The binder covers a largely hydrophobic surface of the ribosomal silencing factor RsfS from a Gammaproteobacteria bacterium, where the face of a β-sheet meets a helical stretch near the C-terminus. It is a 93-residue minibinder that lays its first helix along the helical stretch and its third across both parts of the site.

Target sequence: MKTRDLLELSLSALNEVKGKDISCLEVSELTDLTDFMVIVTGNTIRQVRALADNLIVSAKRNDVKIIGVEGYSEGDWTLVDLGDLVVHIMLPEARKFYDLEKLWAIHLRADTDQDF

Starting binder sequence: SPRPKLSPEELQRLAEELVLAMKEYIEISEARGVEEADASALTDEELESLIEKIERVLEAAKGQPVPLFLEHILADGREVRKILRAERERRRQ

Folding the sequences together gives this model.
Amino acid sequence: MKTRDLLELSLSALNEVKGKDISCLEVSELTDLTDFMVIVTGNTIRQVRALADNLIVSAKRNDVKIIGVEGYSEGDWTLVDLGDLVVHIMLPEARKFYDLEKLWAIHLRADTDQDF
Amino acid sequence: SPRPKLSPEELQRLAEELVLAMKEYIEISEARGVEEADASALTDEELESLIEKIERVLEAAKGQPVPLFLEHILADGREVRKILRAERERRRQ
Repeated sequence: MKTRDLLELSLSALNEVKGKDISCLEVSELTDLTDFMVIVTGNTIRQVRALADNLIVSAKRNDVKIIGVEGYSEGDWTLVDLGDLVVHIMLPEARKFYDLEKLWAIHLRADTDQDF
Repeated sequence: SPRPKLSPEELQRLAEELVLAMKEYIEISEARGVEEADASALTDEELESLIEKIERVLEAAKGQPVPLFLEHILADGREVRKILRAERERRRQ
């Protein structure tokens, strides 16, 4: 499956469960860990788990291998690794603290025009 | 093996320390009217303090089996360290 198709599949699955404030970052030039990061908010631990469940079910239905799932039982921050895409499903407080979008924005700006 | 394995709680604390250091870098830059993080906006003391905080976390995590979420935060930390070290080297020249 192409990375763009995986991204569309994943965004659709998150929207079905009313994931909030969905952000997508292309990180392939910044890290070897994955190509895209998706960050989404669930307002409760139950919703975070439901988002992860629907994403996993949708991925499996399309023959996408689940590389890993972390933080599912705690539910304040669940990570679903789909290989070319990693999805961070977070409660509002965890999302505000880690502020992953802002941290990755440092790298994007640093890579463009900060070197001599 | 030169290092004992860190507990999940210790790894979580490292992630939080690194995030706080990187956020401090961003906040100092923004407070000085820079729209994006800029190491040249740091005082020498701030630059050295941030480098020390970030290096301490990266050294503590070195060689540890880490969950994927921490790998992503460590990757961010290594890039910020690179930026700050480059500025420190520039000031020494």

All structures and binding outcomes here are computed predictions, with no experiment behind them. Each trial edits the template, meaning the best binder design so far.

Trial 1 makes the edit Tyr25Trp, and the variant is expected to bind more weakly than the template. Either ring rests against the target's Ile106 from the first helix, so the larger one finds no new partner. Meanwhile, the binder's Ile83 loses contact with the target's Ala110, which suggests that the extra bulk disturbs the fit nearby. Tyrosine stays.

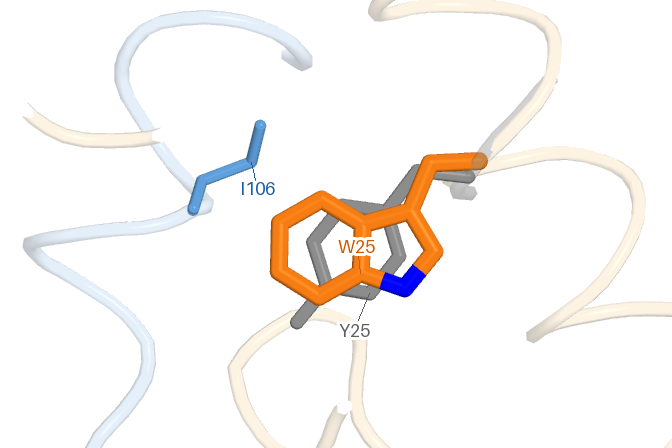
Tyr25Trp beside the target's Ile106, with the old side chain in gray, the new one in orange and the target in blue. Here and below, any dashes link polar atoms that lie close in one sampled model; the text counts only contacts that most of the models share.

Trial 2 combines His72Phe and Asp76Trp, and predicted affinity goes up. Both positions lie in the third helix. Histidine at 72 touches the target's Leu33, Met37 and Val86, and phenylalanine adds Thr31, Thr34 and His88. Aspartate at 76 lies against the target's Trp104 and His107, hydrogen bonding to the latter. Tryptophan instead meets the target's Leu30, Met37, Leu103 and Trp104 and bonds to the Leu103 backbone.

The binder's Glu79 loses touch with the target's His107, but covering a greasy patch with less polar side chains plausibly outweighs that. Both edits enter the template, and their contributions cannot be separated.

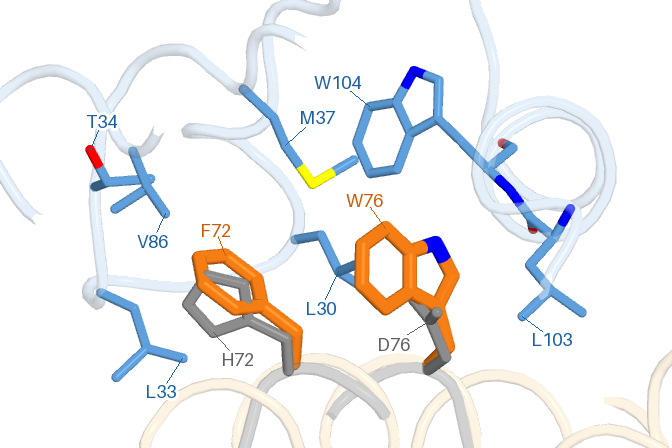
His72Phe and Asp76Trp among the target's Leu30, Leu33, Thr34, Met37, Val86, Leu103 and Trp104.

Trial 3 places Phe69Lys in the template, where it seems favorable to modelled binding. This third-helix position keeps its backbone hydrogen bond to the target's Glu70 and its contact with Trp77. Lysine also lies along the target's Glu70 and Leu79 and hydrogen bonds to the Trp77 backbone. Its hydrocarbon stem probably stands in for the ring, while its charged tip suits a spot with an acidic neighbor and available backbone. The edit is kept, although the binder's Tyr25 and Val80 both lose contact with the target's Ile106.

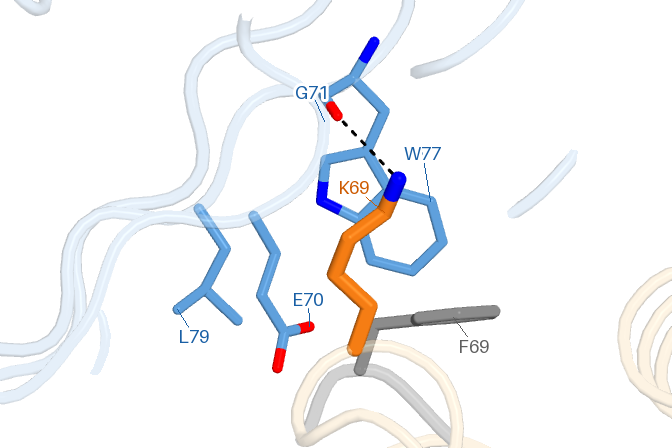
Phe69Lys with the target's Glu70, Gly71, Trp77 and Leu79.

Trial 4 introduces Ala41Val, which is predicted to bind on par with the template. Neither side chain makes a lasting contact with the target from this loop position, so the added methyl groups have no evident role in the interface. The edit is dropped.

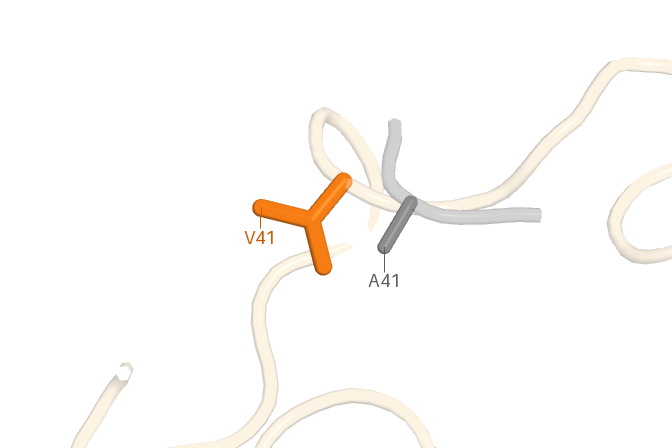
Ala41Val, with no target residue close enough to draw.

Trial 5 pairs Glu16Gln with Glu79Asp, and predicted affinity stays the same. In the first helix, glutamine keeps the contact with the target's Phe97 and adds packing and a hydrogen bond with Tyr98. In the third helix, glutamate touches the target's His107 in the current template, and aspartate adds a hydrogen bond to it. Such bonds may do little more than replace bonds to water. Neither edit is retained.

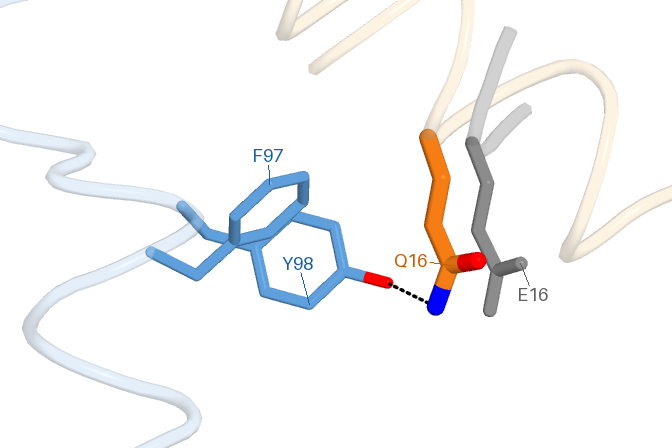
Glu16Gln beside the target's Phe97 and Tyr98.

Trial 6 brings in Ile26Met and Leu68Val, which together appear inconsequential for computed binding. Methionine in the first helix reaches the target's Lys102 as well as Ile106, which the binder's Trp76 now also touches. Valine in the third helix trades packing against the target's Asp81 for Glu70, while preserving the Leu79 contact and the backbone bond to Glu70. These look like equivalent hydrophobic fits, and the template stands.

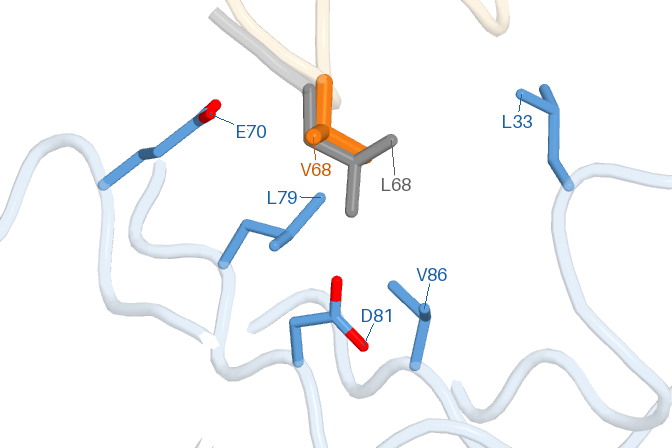
Leu68Val with the target's Leu33, Glu70, Leu79, Asp81 and Val86.

Trial 7 makes Phe72Tyr and Ile73Ala, and the variant is expected to bind far more weakly than the template. Tyrosine keeps most of phenylalanine's partners but loses the target's Met37. Alanine gives up isoleucine's packing against the target's Trp77 and Tyr98 altogether. A hydroxyl in a nonpolar hollow, a gap beside two aromatic rings, or both could explain the drop.

Elsewhere, the binder's Glu36 gains a salt bridge to the target's Arg109, and the binder's Leu68 reaches the target's Leu33. These gains do not compensate, and both edits are discarded.

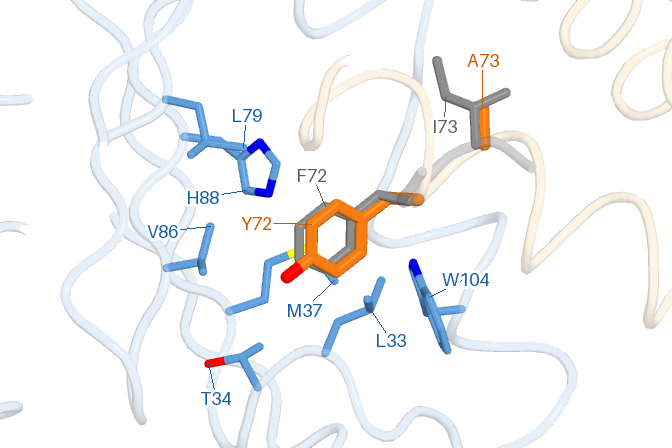
Phe72Tyr and Ile73Ala with the target's Leu33, Thr34, Met37, Leu79, Val86, His88 and Trp104.

Trial 8 combines Pro67Asp and Ile73Phe, and predicted affinity goes down. Proline, in the loop before the third helix, only grazes the target's Glu70, whereas aspartate presses a like charge against it. Phenylalanine keeps isoleucine's contacts with the target's Trp77 and Tyr98 and adds Leu100. Charge repulsion is a plausible cause, though a looser loop or crowding by the ring could also contribute. Neither edit goes forward.

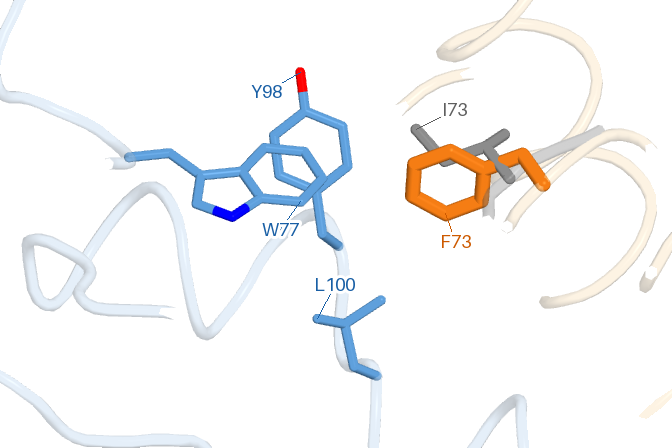
Ile73Phe beside the target's Trp77, Tyr98 and Leu100.

Trial 9 puts Glu30Trp and Glu36Gln into the template, with no apparent effect on modelled binding. Tryptophan in the first helix forfeits a salt bridge to the target's Lys102 and finds no stable replacement. Glutamine in the following loop removes a negative charge near the target's Asp113 and just brushes Ile106. The two changes may cancel, or both may matter little. The glutamates stay.

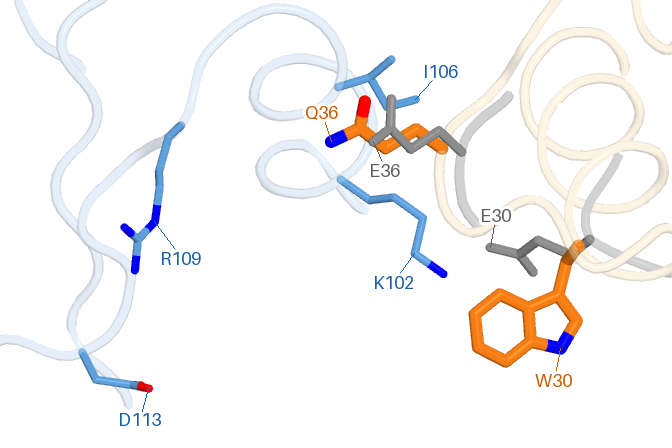
Glu36Gln and Glu30Trp with the target's Lys102, Ile106, Arg109 and Asp113.

Trial 10 makes Lys53Arg, and binding is expected to match that of the template. The edit conserves a positive charge on the second helix, where neither residue holds a contact with the target. Lysine remains.

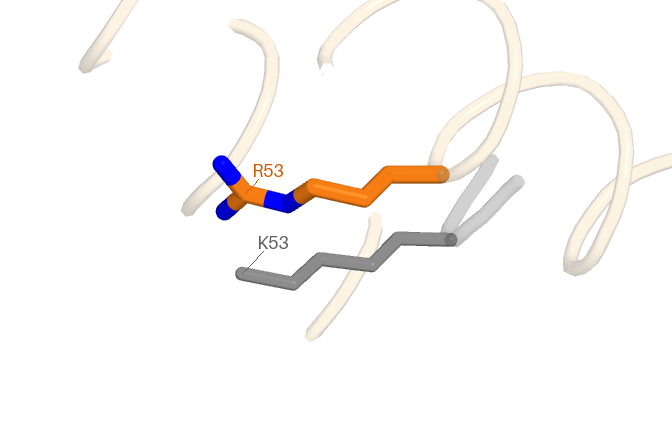
Lys53Arg, with no target residue near enough to show.

Trial 11 pairs Glu35Thr with Glu36Asp, and predicted affinity is unchanged. In the template, the binder's Glu35 skims the target's Arg109, and its Glu36 sits near the target's similarly charged Asp113. Neither replacement engages the target consistently. Once again, easing the apparent repulsion at this loop brings no net gain, and the edits are set aside.

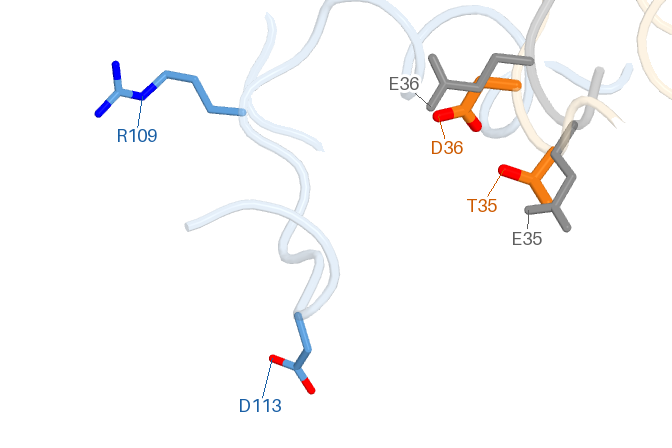
Glu36Asp and Glu35Thr with the target's Arg109 and Asp113.

Trial 12 introduces Leu70Val and Trp76Pro, which together seem favorable to predicted binding. Position 70 of the third helix has no persistent target contact with either residue. Proline at 76 loses tryptophan's hydrogen bond to the target's Leu103 backbone but still nestles against Leu103 and Trp104. The backbone of the binder's Phe72 gains a hydrogen bond to the target's Trp104, and the binder's Glu16 gains packing and a hydrogen bond with the target's Tyr98. The binder's Ala37 parts from the target's Ile106.

Proline lacks the amide hydrogen that would normally bond to the carbonyl four residues earlier in a helix. It may therefore free the carbonyl of binder residue 72 for the target's tryptophan. That is an inference, and an indirect effect of the valine cannot be excluded. Both edits join the template.

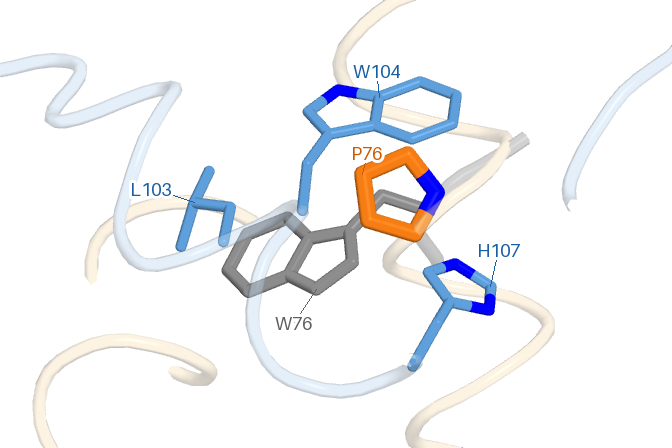
Trp76Pro beside the target's Leu103, Trp104 and His107.

Trial 13 makes Leu20Glu and Phe72Ile, and the variant is predicted to bind about as well as the template. Glutamate in the first helix still leans on the target's Phe97. Isoleucine loses the target's Leu33, Thr34, Met37, Leu79 and Val86, but keeps His88 and Trp104, including the backbone bond, and adds Leu100. The binder's Ile73 also loses the target's Tyr98. However, the binder's Leu68 picks up the target's Leu33 and Val86, perhaps covering part of what the ring vacates. The template is unchanged.

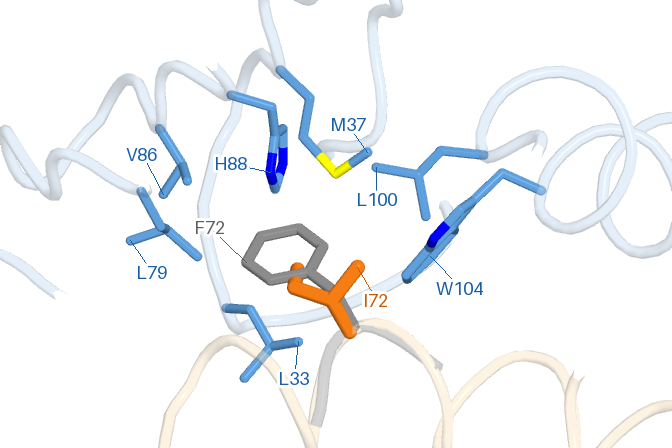
Phe72Ile among the target's Leu33, Met37, Leu79, Val86, His88, Leu100 and Trp104.

Trial 14 combines Ala37Trp with Leu68Val, and computed affinity holds level. Alanine in the loop scarcely reaches the target's Arg109, while tryptophan settles against Ala110, and the binder's Glu36 shifts from the target's Arg109 to Ile106. Valine again exchanges the target's Asp81 for Glu70 and keeps its backbone bond. The contacts seem rearranged more than improved, and neither edit is adopted.

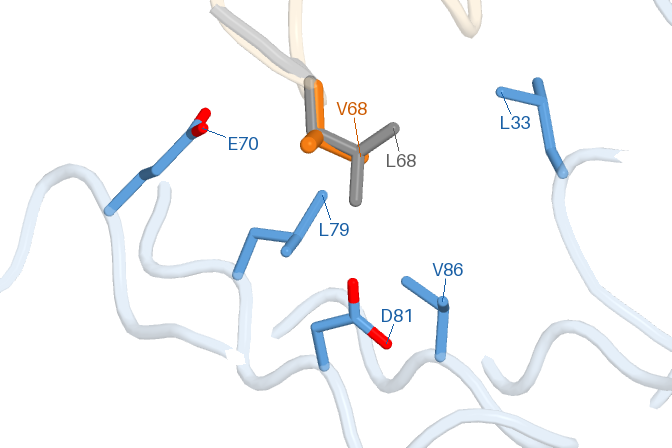
Leu68Val near the target's Leu33, Glu70, Leu79, Asp81 and Val86.

Trial 15 places Glu36Ile and Ala37Asn in the template, where they appear neutral for modelled binding. Isoleucine touches the target's Ile106 in place of Arg109, and asparagine loses alanine's faint contact with that arginine. This loop seems to contribute little with either polar or hydrophobic residues, and it stays as it was.

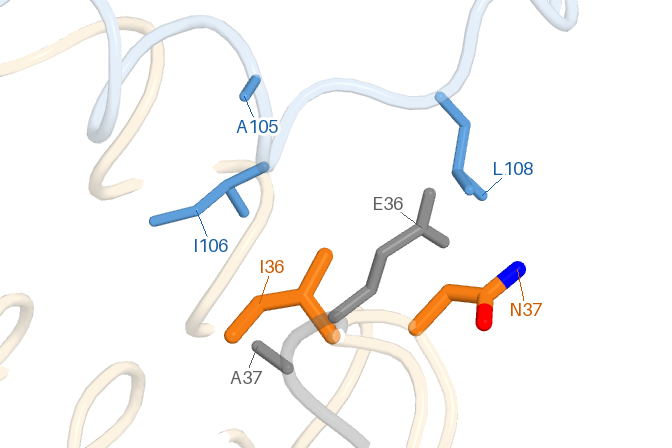
Glu36Ile and Ala37Asn, with the old binder laid onto the new pose, beside the target's Ala105, Ile106 and Leu108.

Trial 16 makes Glu71Phe, and binding is expected to be on par with the template. Both residues contact the target's Leu33 from the third helix, but with the new ring present, the binder's Phe72 loses the target's Leu33 and Thr34. The neighboring rings may compete for the same surface. The edit is not kept.

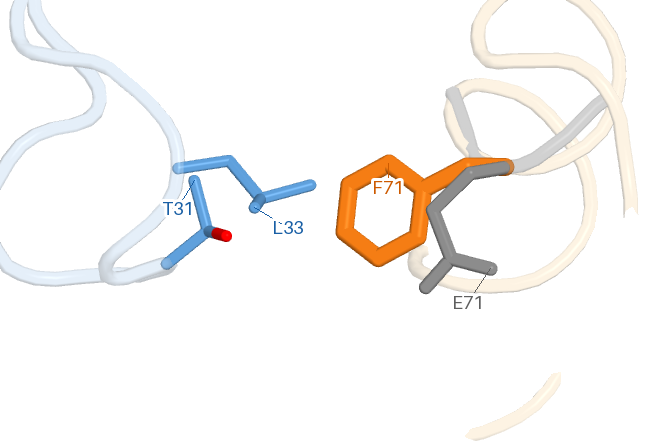
Glu71Phe beside the target's Thr31 and Leu33.

The best design overall is the template from trial 12, which differs from the start by Phe69Lys, Leu70Val, His72Phe and Asp76Pro. Its predicted binding is far better than that of the starting design, and its interface is modelled with confidence.

Final binder sequence: SPRPKLSPEELQRLAEELVLAMKEYIEISEARGVEEADASALTDEELESLIEKIERVLEAAKGQPVPLKVEFILAPGREVRKILRAERERRRQ

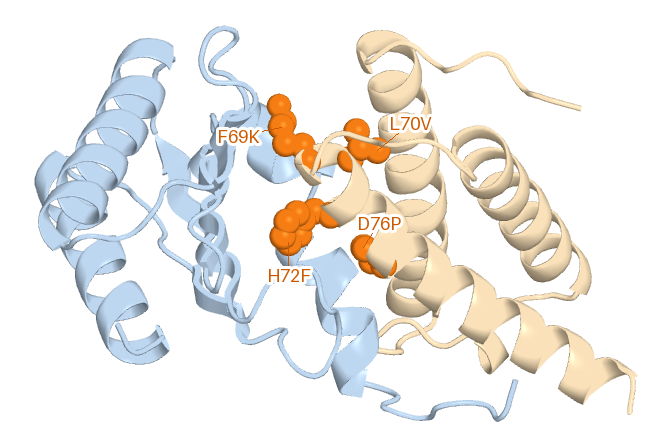
The whole final complex, with the target in pale blue, the binder in pale orange and the side chains that differ from the start as orange spheres.

The predictions favor an interface centered on the binder's third helix. Position 68 takes leucine or valine, with its backbone bonded to the target's Glu70, and position 69 does better with lysine than phenylalanine beside the target's Glu70 and Trp77. Position 72 suits a nonpolar side chain, with phenylalanine spanning the target's sheet and isoleucine tolerated in one paired edit. Isoleucine at 73 covers the target's Trp77 and Tyr98, and proline at 76, tested with valine at 70, fits against the target's Leu103 and Trp104. The first helix supports these with hydrophobic packing from the binder's Val19, Leu20 and Met22 and hydrogen bonds from its Gln12, Glu16 and Lys23.

Edits to the binder's loop positions between 35 and 41, or to position 53, bring no predicted benefit. The changes to avoid are tryptophan at 25, tyrosine at 72 together with alanine at 73, and aspartate at 67, beside the target's Glu70, together with phenylalanine at 73.